User: The target is a fibronectin type III-like domain-containing protein from Bacteroidota, possibly just one domain of it. Where does this antibody Fv sit on it?

Target: MYPFGYGLSYTTFAYSNLKVYPDTIQPDGKVTVSVDVKNTGKRDGQDVVQLYLRDVYSSVTTPRKNLKGFSRVSIKAGDTKTVTFELTSDELSLWNRQMKNVVEPGDFVVMVGSNSANLTLKKKFTVIGQ

Starting Fv: VH: QVQLVQSGAEVKKPGESVKVSCKASGYDFDVSQFHWVRQAPGQGLEWMGWISTENGLTQYNEKFKGRVTITADKSTSTAYMELSSLRSEDTAVYYCARLDLLDDYWGQGTTVTVSS VL: DIQMTQSPSSLSASVGDRVTITCKASQNIRDNFAWYQQKPGKAPKLLISSLDPHNSGVPSRFSGSGSGTDFTLTISSLQPEDFATYFCQQSLRGKYTFGQGTKVEIK

The two are predicted to dock like this:
């Protein structure tokens, strides 16, 4: 744990190697999201890795960027850490107009970054249904 | 760099079957949905189906359901498309592709000619 | 099945012209949409999608707009290398449909 004020504007982070697996699930399935975060600055620091989800089609209105996870990580200067998230029905479901909590078939886009304004890493997965 | 390399051209007679392969390669390859898309001479693109190599789940175009089987071998990063009961109108270039709304990769295409 | 109808089927234009191609979906597909370019003898290539309207590696003269049922591809200043056939594509619920294509010919 780094002391107070550590990781302010004096260090930077780069994201790479976004993976979503499996890329296809049934509604009761799970996807794992991983991303590499590198401290590209000269000082040790913390980053808050944020995962946003876009339900590309849903029966009700949903946000285009829906925060579904975050992870605070401490990374030494020059080091890379892999951050992992799991998405299940808890993250994928919605309440439909019949007041049922469901995961609807369709595409979802995972977006990962340090803030919602610059989410350049994106990957798609598909929920298939019967 | 991801590459999709397809098997070679095929000449078939009506009633036969054809099986086309699509091998993905590259050090940083992420194996995901493999699509099959065909294009008859002078015509548009026609989606046939896809398979998820991670778990074998498939989706098919209803037009081809019953005649097309898409399979994959995760250990070799290879997808296959088999089309049975061939007709002359199945003459086309068959592409494998990784398609999503963010990226695409395409094989070089496999010409299948069905003639009596 | 979702139908994708492109307009026009073909067009001829001069270098420097602004070209507009439209695609209409038979039902609301929200952002499950993409444009592909295909040059003769080549595989198609993703040009623009609703989820990434400014695909890196695509010249800035290409832009896409629309959501739901009506989609537009614009080429702001047509170049000789833009001679190709353009296809729209929907992917709602993991099933795919291409439009019939629009052939762009350079005068």
């Amino acid at each position: 744990m780094y002391p107070f004020g550590y990781g302010l504007s004096y260090t930077t982070f780069a994201y790479s190697n976004l993976k979503v697996y499996p890329d296809t699930i049934q509604p009761d399935g799970k996807v794992t999201v991983s991303v590499d975060v590198k401290n590209t600055g000269k000082r040790d620091g913390q980053d808050v890795v944020q995962l946003y989800l876009r339900d590309v089609y849903s029966s009700v209105t949903t946000p285009r960027k829906n925060l579904k996870g975050f992870s605070r990580v401490s990374i030494k200067a020059g080091d890379t850490k892999t951050v992992t998230f799991e998405l299940t029905s808890d993250e994928l479901s919605l309440w439909n107009r019949q007041m049922k909590n469901v995961v609807e078939p369709g595409d979802f886009v995972v977006m990962v970054g340090s803030n919602s304004a610059n989410l350049t890493l994106k990957k798609k997965f598909t929920v298939i249904g019967q | 760099q991801v590459q999709l390399v397809q098997s070679g051209a095929e000449v078939k007679k009506p009633g036969e079957s054809v099986k086309v392969s699509c091998k993905a390669s590259g050090y940083d390859f992420d194996v995901s949905q493999f699509h099959w898309v065909r294009q008859a001479p002078g015509q548009g693109l026609e989606w046939m189906g896809w398979i998820s190599t991670e778990n074998g789940l498939t989706q098919y175009n209803e037009k081809f359901k019953g005649r097309v089987t898409i399979t994959a071998d995760k250990s070799t990063s290879t997808a296959y498309m088999e089309l049975s009961s061939l007709r002359s109108e199945d003459t086309a270039v068959y592409y494998c592709a990784r398609l999503d709304l963010l990226d695409d990769y395409w094989g070089q295409g496999t010409t299948v000619t069905v003639s009596s | 099945d979702i139908q994708m109808t492109q307009s026009p089927s073909s067009l001829s234009a001069s270098v420097g012209d602004r070209v507009t191609i439209t695609c209409k979906a038979s039902q609301n597909i929200r952002d499950n949409f993409a444009w592909y370019q295909q040059k003769p003898g080549k595989a198609p290539k993703l040009l623009i999608s609703s989820l990434d309207p400014h695909n890196s590696g695509v010249p800035s003269r290409f832009s896409g707009s629309g959501s739901g049922t009506d989609f537009t591809l614009t080429i702001s200043s047509l170049q000789p290398e833009d001679f190709a056939t353009y296809f729209c594509q929907q992917s709602l619920r993991g099933k795919y449909t291409f439009g019939q294509g629009t052939k762009v010919e350079i005068k």

Reply: VH covers the target's stretch from P22 to I25 and the nearby run from K122 to I128, while VL meets R54, V56, Y57 and R64. Numbering is sequential along each chain, and residues without a VH or VL label are the target's. All structures and binding effects here are computed, not measured.

User: What does VH V31Q in CDR-H1 do?

Reply: The valine has no stable contact with the target. The candidate is predicted to bind more tightly and becomes the incumbent. Glutamine only grazes K19 and D23; its longer, polar side chain may suit that charged edge, though such light contact hardly explains the gain.

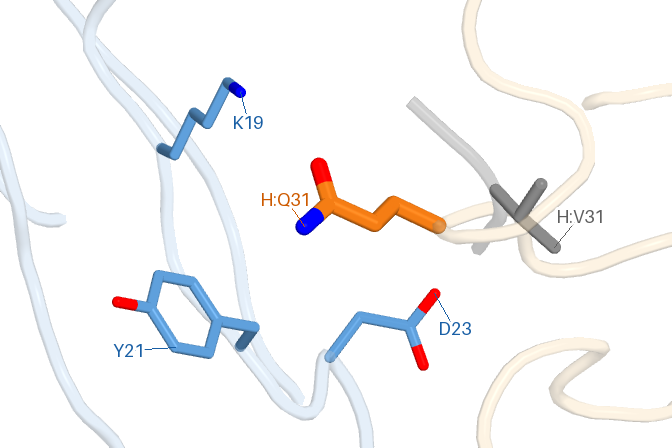
VH V31Q is shown near K19, Y21 and D23, with the old side chain gray, the new one orange and target residues blue. These views use one predicted model apiece and draw its polar contacts as dashes; some don't hold up in repeat predictions, and the text doesn't count them.

User: And VH N55L in CDR-H2?

Reply: The asparagine hydrogen-bonds to the backbone of T24. Replacing it is predicted to be harmful, so the incumbent stays. Leucine rests against P22, which apparently does not repay the lost bond.

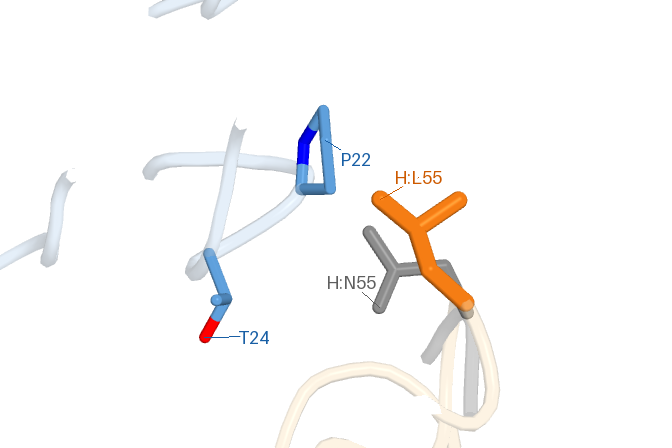
VH N55L is shown with P22 and T24.

User: What about VH S32Y/D100Q?

Reply: VH S32 bonds to D23 through its own backbone, and VH D100, in CDR-H3, lies against K124. This candidate outperforms the incumbent in silico by a wide margin and replaces it. The tyrosine lies along K123 and hydrogen-bonds to it, while the glutamine touches K123 and bonds to the backbone of K124. Elsewhere, VH D28 gains a salt bridge to K19. A closer fit around the lysines is the likely reason, but this result cannot divide the credit between the mutations.

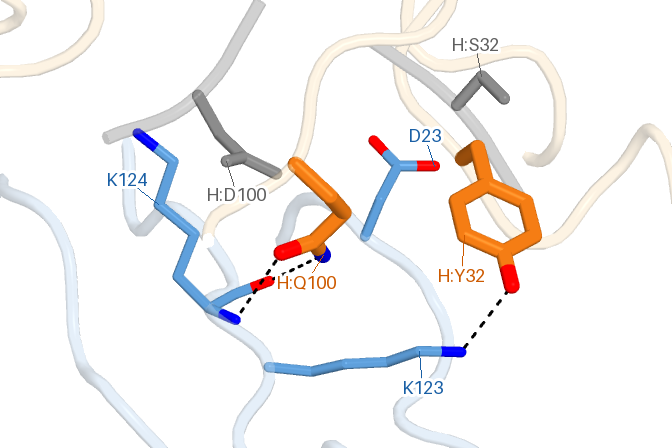
VH S32Y/D100Q is shown with D23, K123 and K124.

User: How does VH Y32V fare?

Reply: It removes the ring and hydroxyl that meet K123, and is predicted to bind much more weakly. Valine makes only a backbone hydrogen bond to D23, and the VH D28 salt bridge disappears. It is probably too short to reach the lysine.

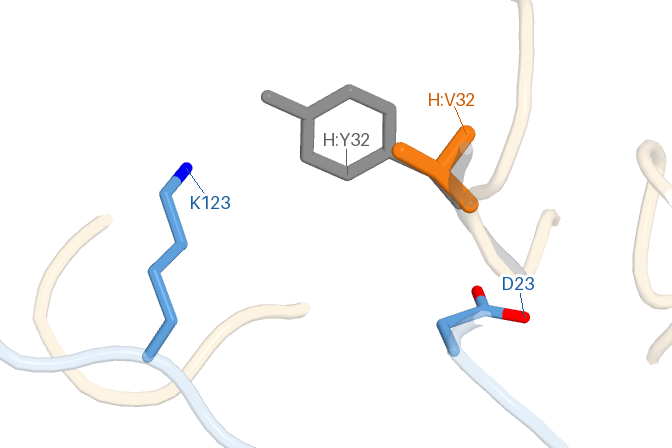
VH Y32V is shown with D23 and K123.

User: And an acid there, VH Y32E?

Reply: Giving up the same tyrosine contacts with K123, this candidate underperforms badly in silico. Glutamate does form a salt bridge with K123, but VH Q100 loses touch with that lysine and VH D28 with K19. Opposite charge seems a poor substitute for a ring lying along lysine's hydrocarbon stem.

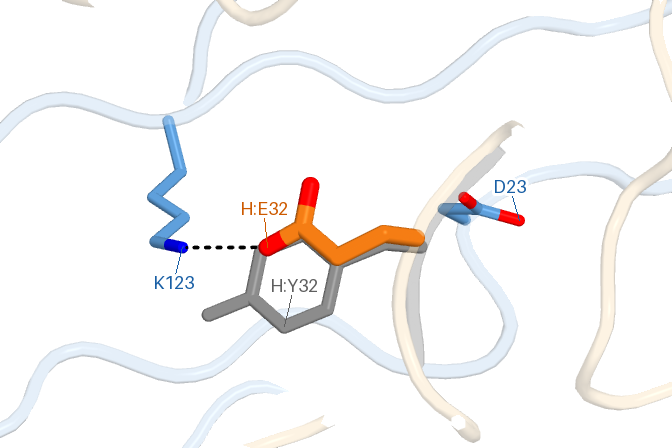
VH Y32E is shown with D23 and K123.

User: What happens with VH D30S/Y32D?

Reply: VH D30 just brushes D23, and VH Y32 holds K123. The pair is predicted to be very harmful. Serine makes no lasting contact, and the new aspartate offers only a backbone bond to D23. Losing the ring plausibly accounts for it, as in the single mutations, though the serine's share is unknown.

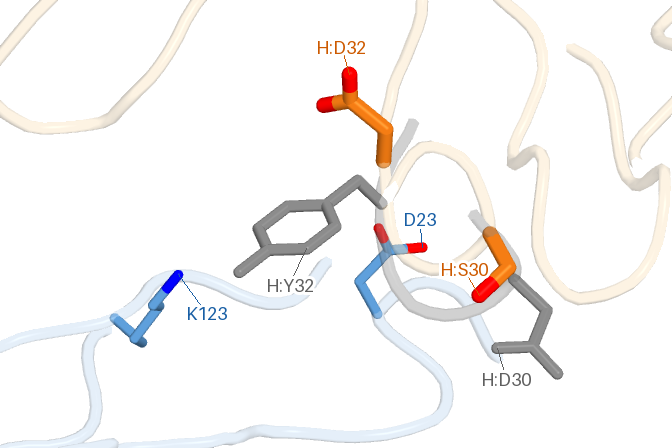
VH D30S/Y32D is shown with D23 and K123.

User: What about VH S52E with VL D52W?

Reply: The serine hydrogen-bonds to D23, and the aspartate forms a salt bridge with K122. Together the mutations are predicted to weaken binding. Glutamate bonds to the backbone of D23 and T24 but puts its negative charge beside that of D23, while tryptophan finds no steady partner. VH Y32 also leaves K123. Repulsion or the lost contacts could be responsible, and neither mutation can be singled out.

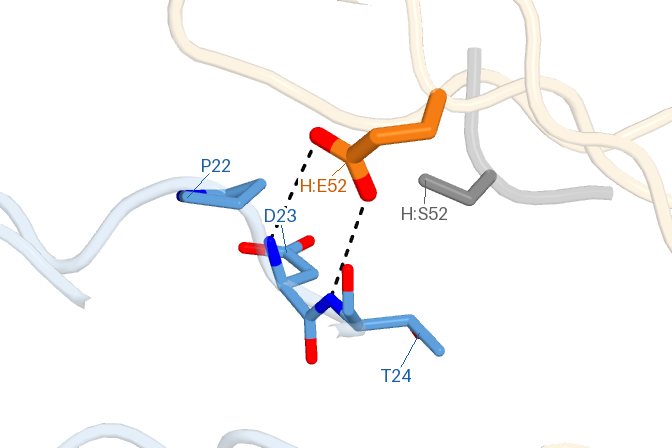
VH S52E is shown with P22, D23 and T24.

User: How does VH N55Y compare?

Reply: Here the asparagine's bond to the T24 backbone is again at stake. The mutation is predicted to be harmless but no improvement, so the incumbent stays. Tyrosine lies against both P22 and I25, while VH Y32 moves from K123 to D23. The ring's wider nonpolar contact may offset the losses in a way leucine's does not.

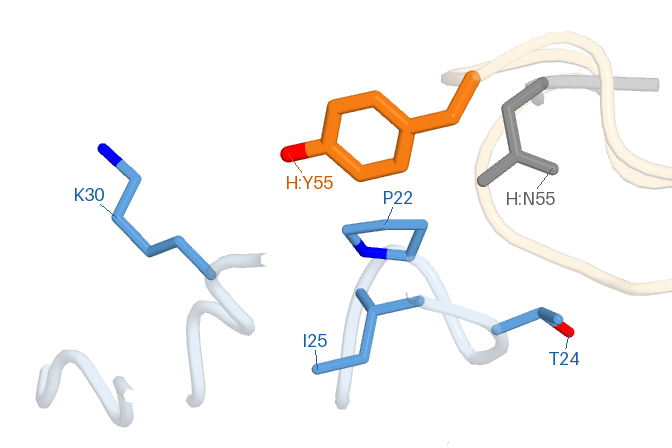
VH N55Y is shown with P22, T24 and I25.

User: And VH S52N/L102Y?

Reply: The serine bonds to D23, and the leucine sits against K122. In silico, the candidate underperforms by a large margin. Asparagine bonds to the T24 backbone instead, tyrosine meets K123, and the Fv shifts on the target, with VH Y32 losing K123. The larger side chains may not fit the earlier arrangement, but either could be the cause.

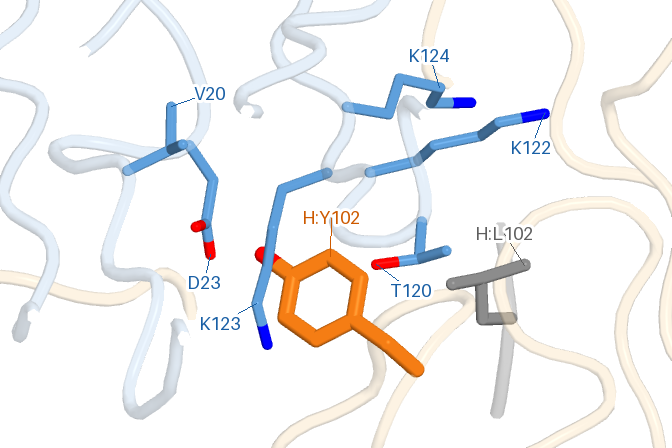
VH L102Y is shown with target residues including K122, K123 and K124.

User: What does VH Q100L do?

Reply: The glutamine touches K123 and hydrogen-bonds to the K124 backbone. With leucine, the Fv is predicted to bind far more weakly. The new side chain keeps no stable contact, and neighboring VH L101 loses K122. Leucine cannot hydrogen-bond through its side chain, which suggests that this spot needs a polar group.

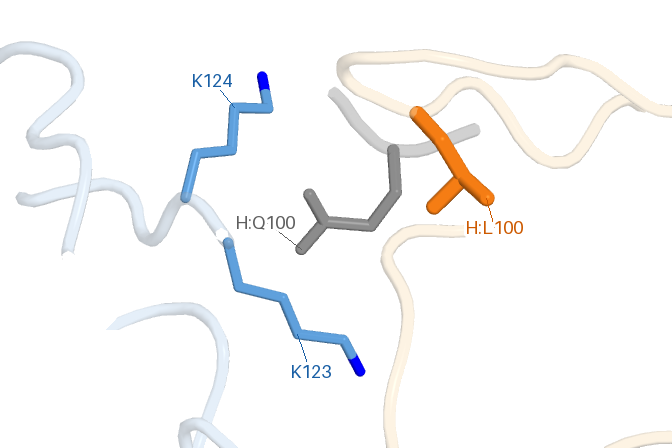
VH Q100L is shown with K123 and K124.

User: What about VH L57Y?

Reply: This CDR-H2 leucine nestles against T24 and I128. The candidate underperforms the incumbent in silico. Tyrosine keeps those contacts and adds Q26, but VH Y32 loses its hydrogen bond to K123 and VH Q31 leaves Y21. The extra bulk may nudge VH out of place, though the local contacts show no clear fault.

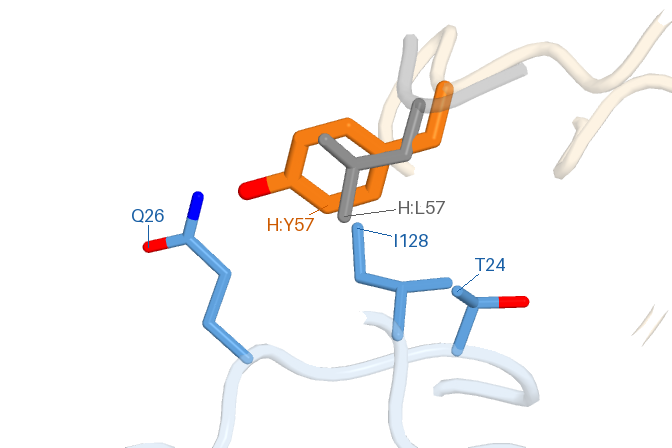
VH L57Y is shown with T24, Q26 and I128.

User: In CDR-L3, how does VL G94M fare?

Reply: The glycine makes only glancing contact with D107 and T126. Methionine is predicted to be strongly harmful. It reaches G106, T126 and I128, yet VH L101 loses V109 and the contacts around K123 rearrange. Perhaps there is too little room, or the loop needs glycine's flexibility.

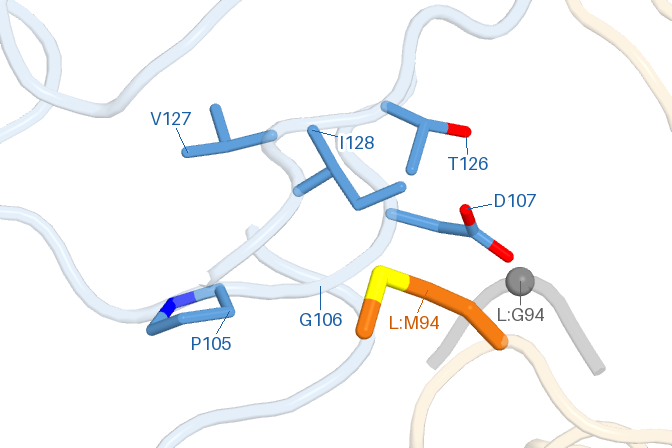
VL G94M is shown with target residues including G106, D107, T126 and I128.

User: And its neighbor, VL R93W?

Reply: The arginine lies against the target's Y57. This candidate is predicted to bind more weakly. Tryptophan keeps that contact and adds P105, but VH L101 again loses V109. Added bulk in this loop may come at the expense of the VH fit.

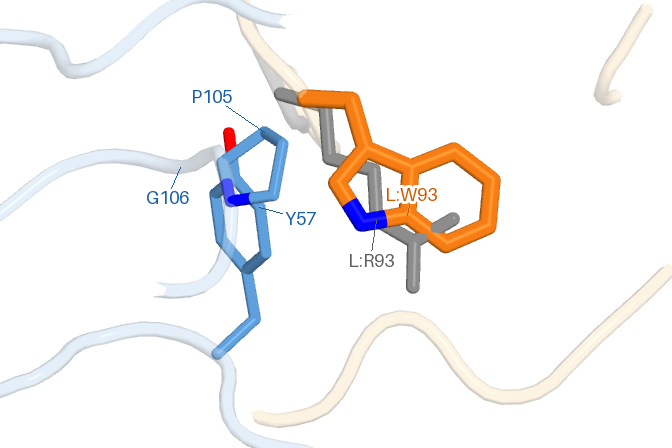
VL R93W is shown with the target's Y57, P105 and G106.

User: What happens with VH L101F?

Reply: The leucine contacts V109 and K122. The mutation is predicted to be helpful, and the candidate becomes the incumbent. Phenylalanine keeps both contacts and extends to K123 and K124, its flat ring probably covering the valine and the lysine stems more fully. The VH Y32 hydrogen bond to K123 and the VL D52 salt bridge to K122 both go, so neither appears essential. The tyrosine ring still rests on K123.

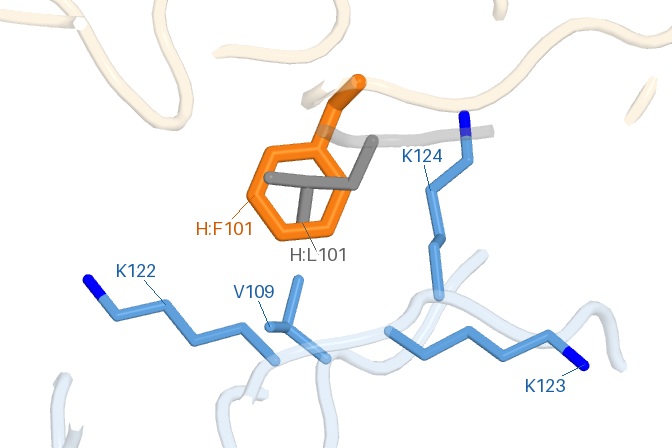
VH L101F is shown with V109, K122, K123 and K124.

User: What about VH S52R?

Reply: It replaces the serine that hydrogen-bonds to D23. The candidate underperforms severely in silico, and the incumbent stays. The prediction gives no reliable placement on the target, so there are no new contacts to interpret. Arginine may simply be too large here, despite complementing the charge of D23.

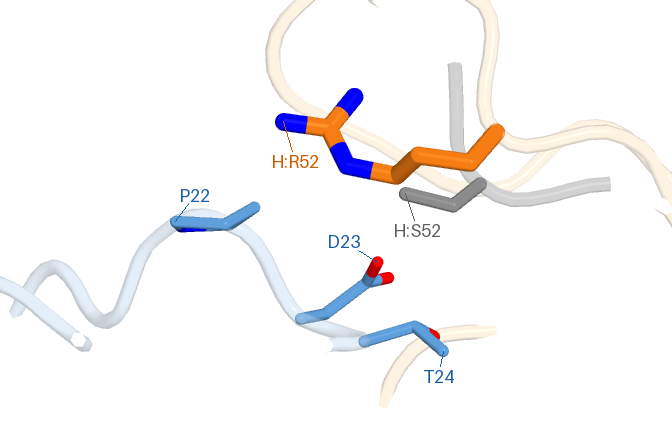
VH S52R is shown with P22, D23 and T24.

User: Which design is best overall?

Reply: The one carrying VH V31Q/S32Y/D100Q/L101F, with VL unchanged. It is predicted to bind much more tightly than the starting Fv, and its interface is modelled with confidence.

Final Fv: VH: QVQLVQSGAEVKKPGESVKVSCKASGYDFDQYQFHWVRQAPGQGLEWMGWISTENGLTQYNEKFKGRVTITADKSTSTAYMELSSLRSEDTAVYYCARLQFLDDYWGQGTTVTVSS VL: DIQMTQSPSSLSASVGDRVTITCKASQNIRDNFAWYQQKPGKAPKLLISSLDPHNSGVPSRFSGSGSGTDFTLTISSLQPEDFATYFCQQSLRGKYTFGQGTKVEIK

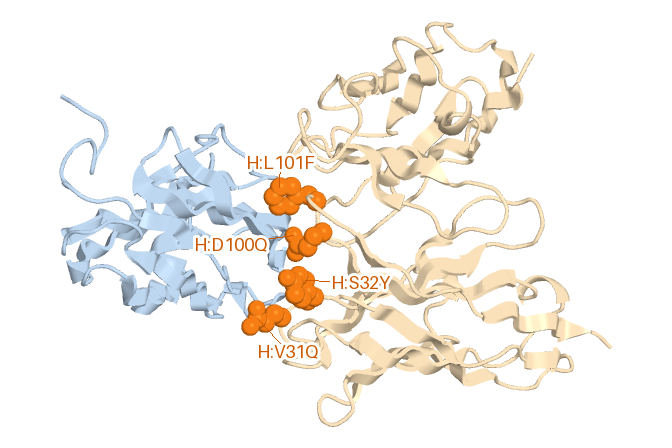
The final complex is shown with the target pale blue, the binder pale orange and the side chains that differ from the start as orange spheres.

User: What does this target want from a binder?

Reply: The predictions favor uncharged side chains fitted against K122, K123 and K124: tyrosine at VH 32, phenylalanine at VH 101, reaching V109 as well, and glutamine at VH 100 to bond with the target's backbone. Glutamine also suits VH 31, beside K19 and Y21.

Around D23 and T24, they favor the small hydrogen-bonding VH S52, with asparagine or tyrosine at VH 55 and leucine at VH 57 against I128. VH Q33 bonds to T24 and T126, VH W50 covers T24 and I128, and VL D31 pairs with R54 and R64, although these binder positions are never varied. VL R93 meets the target's Y57.

The predictions argue against valine or acids at VH 32, leucine at VH 55 or VH 100, and extra bulk at VH 52, VH 57, VL 93 or VL 94. An added contact or a matching charge is not enough, probably because it can disturb the fit elsewhere.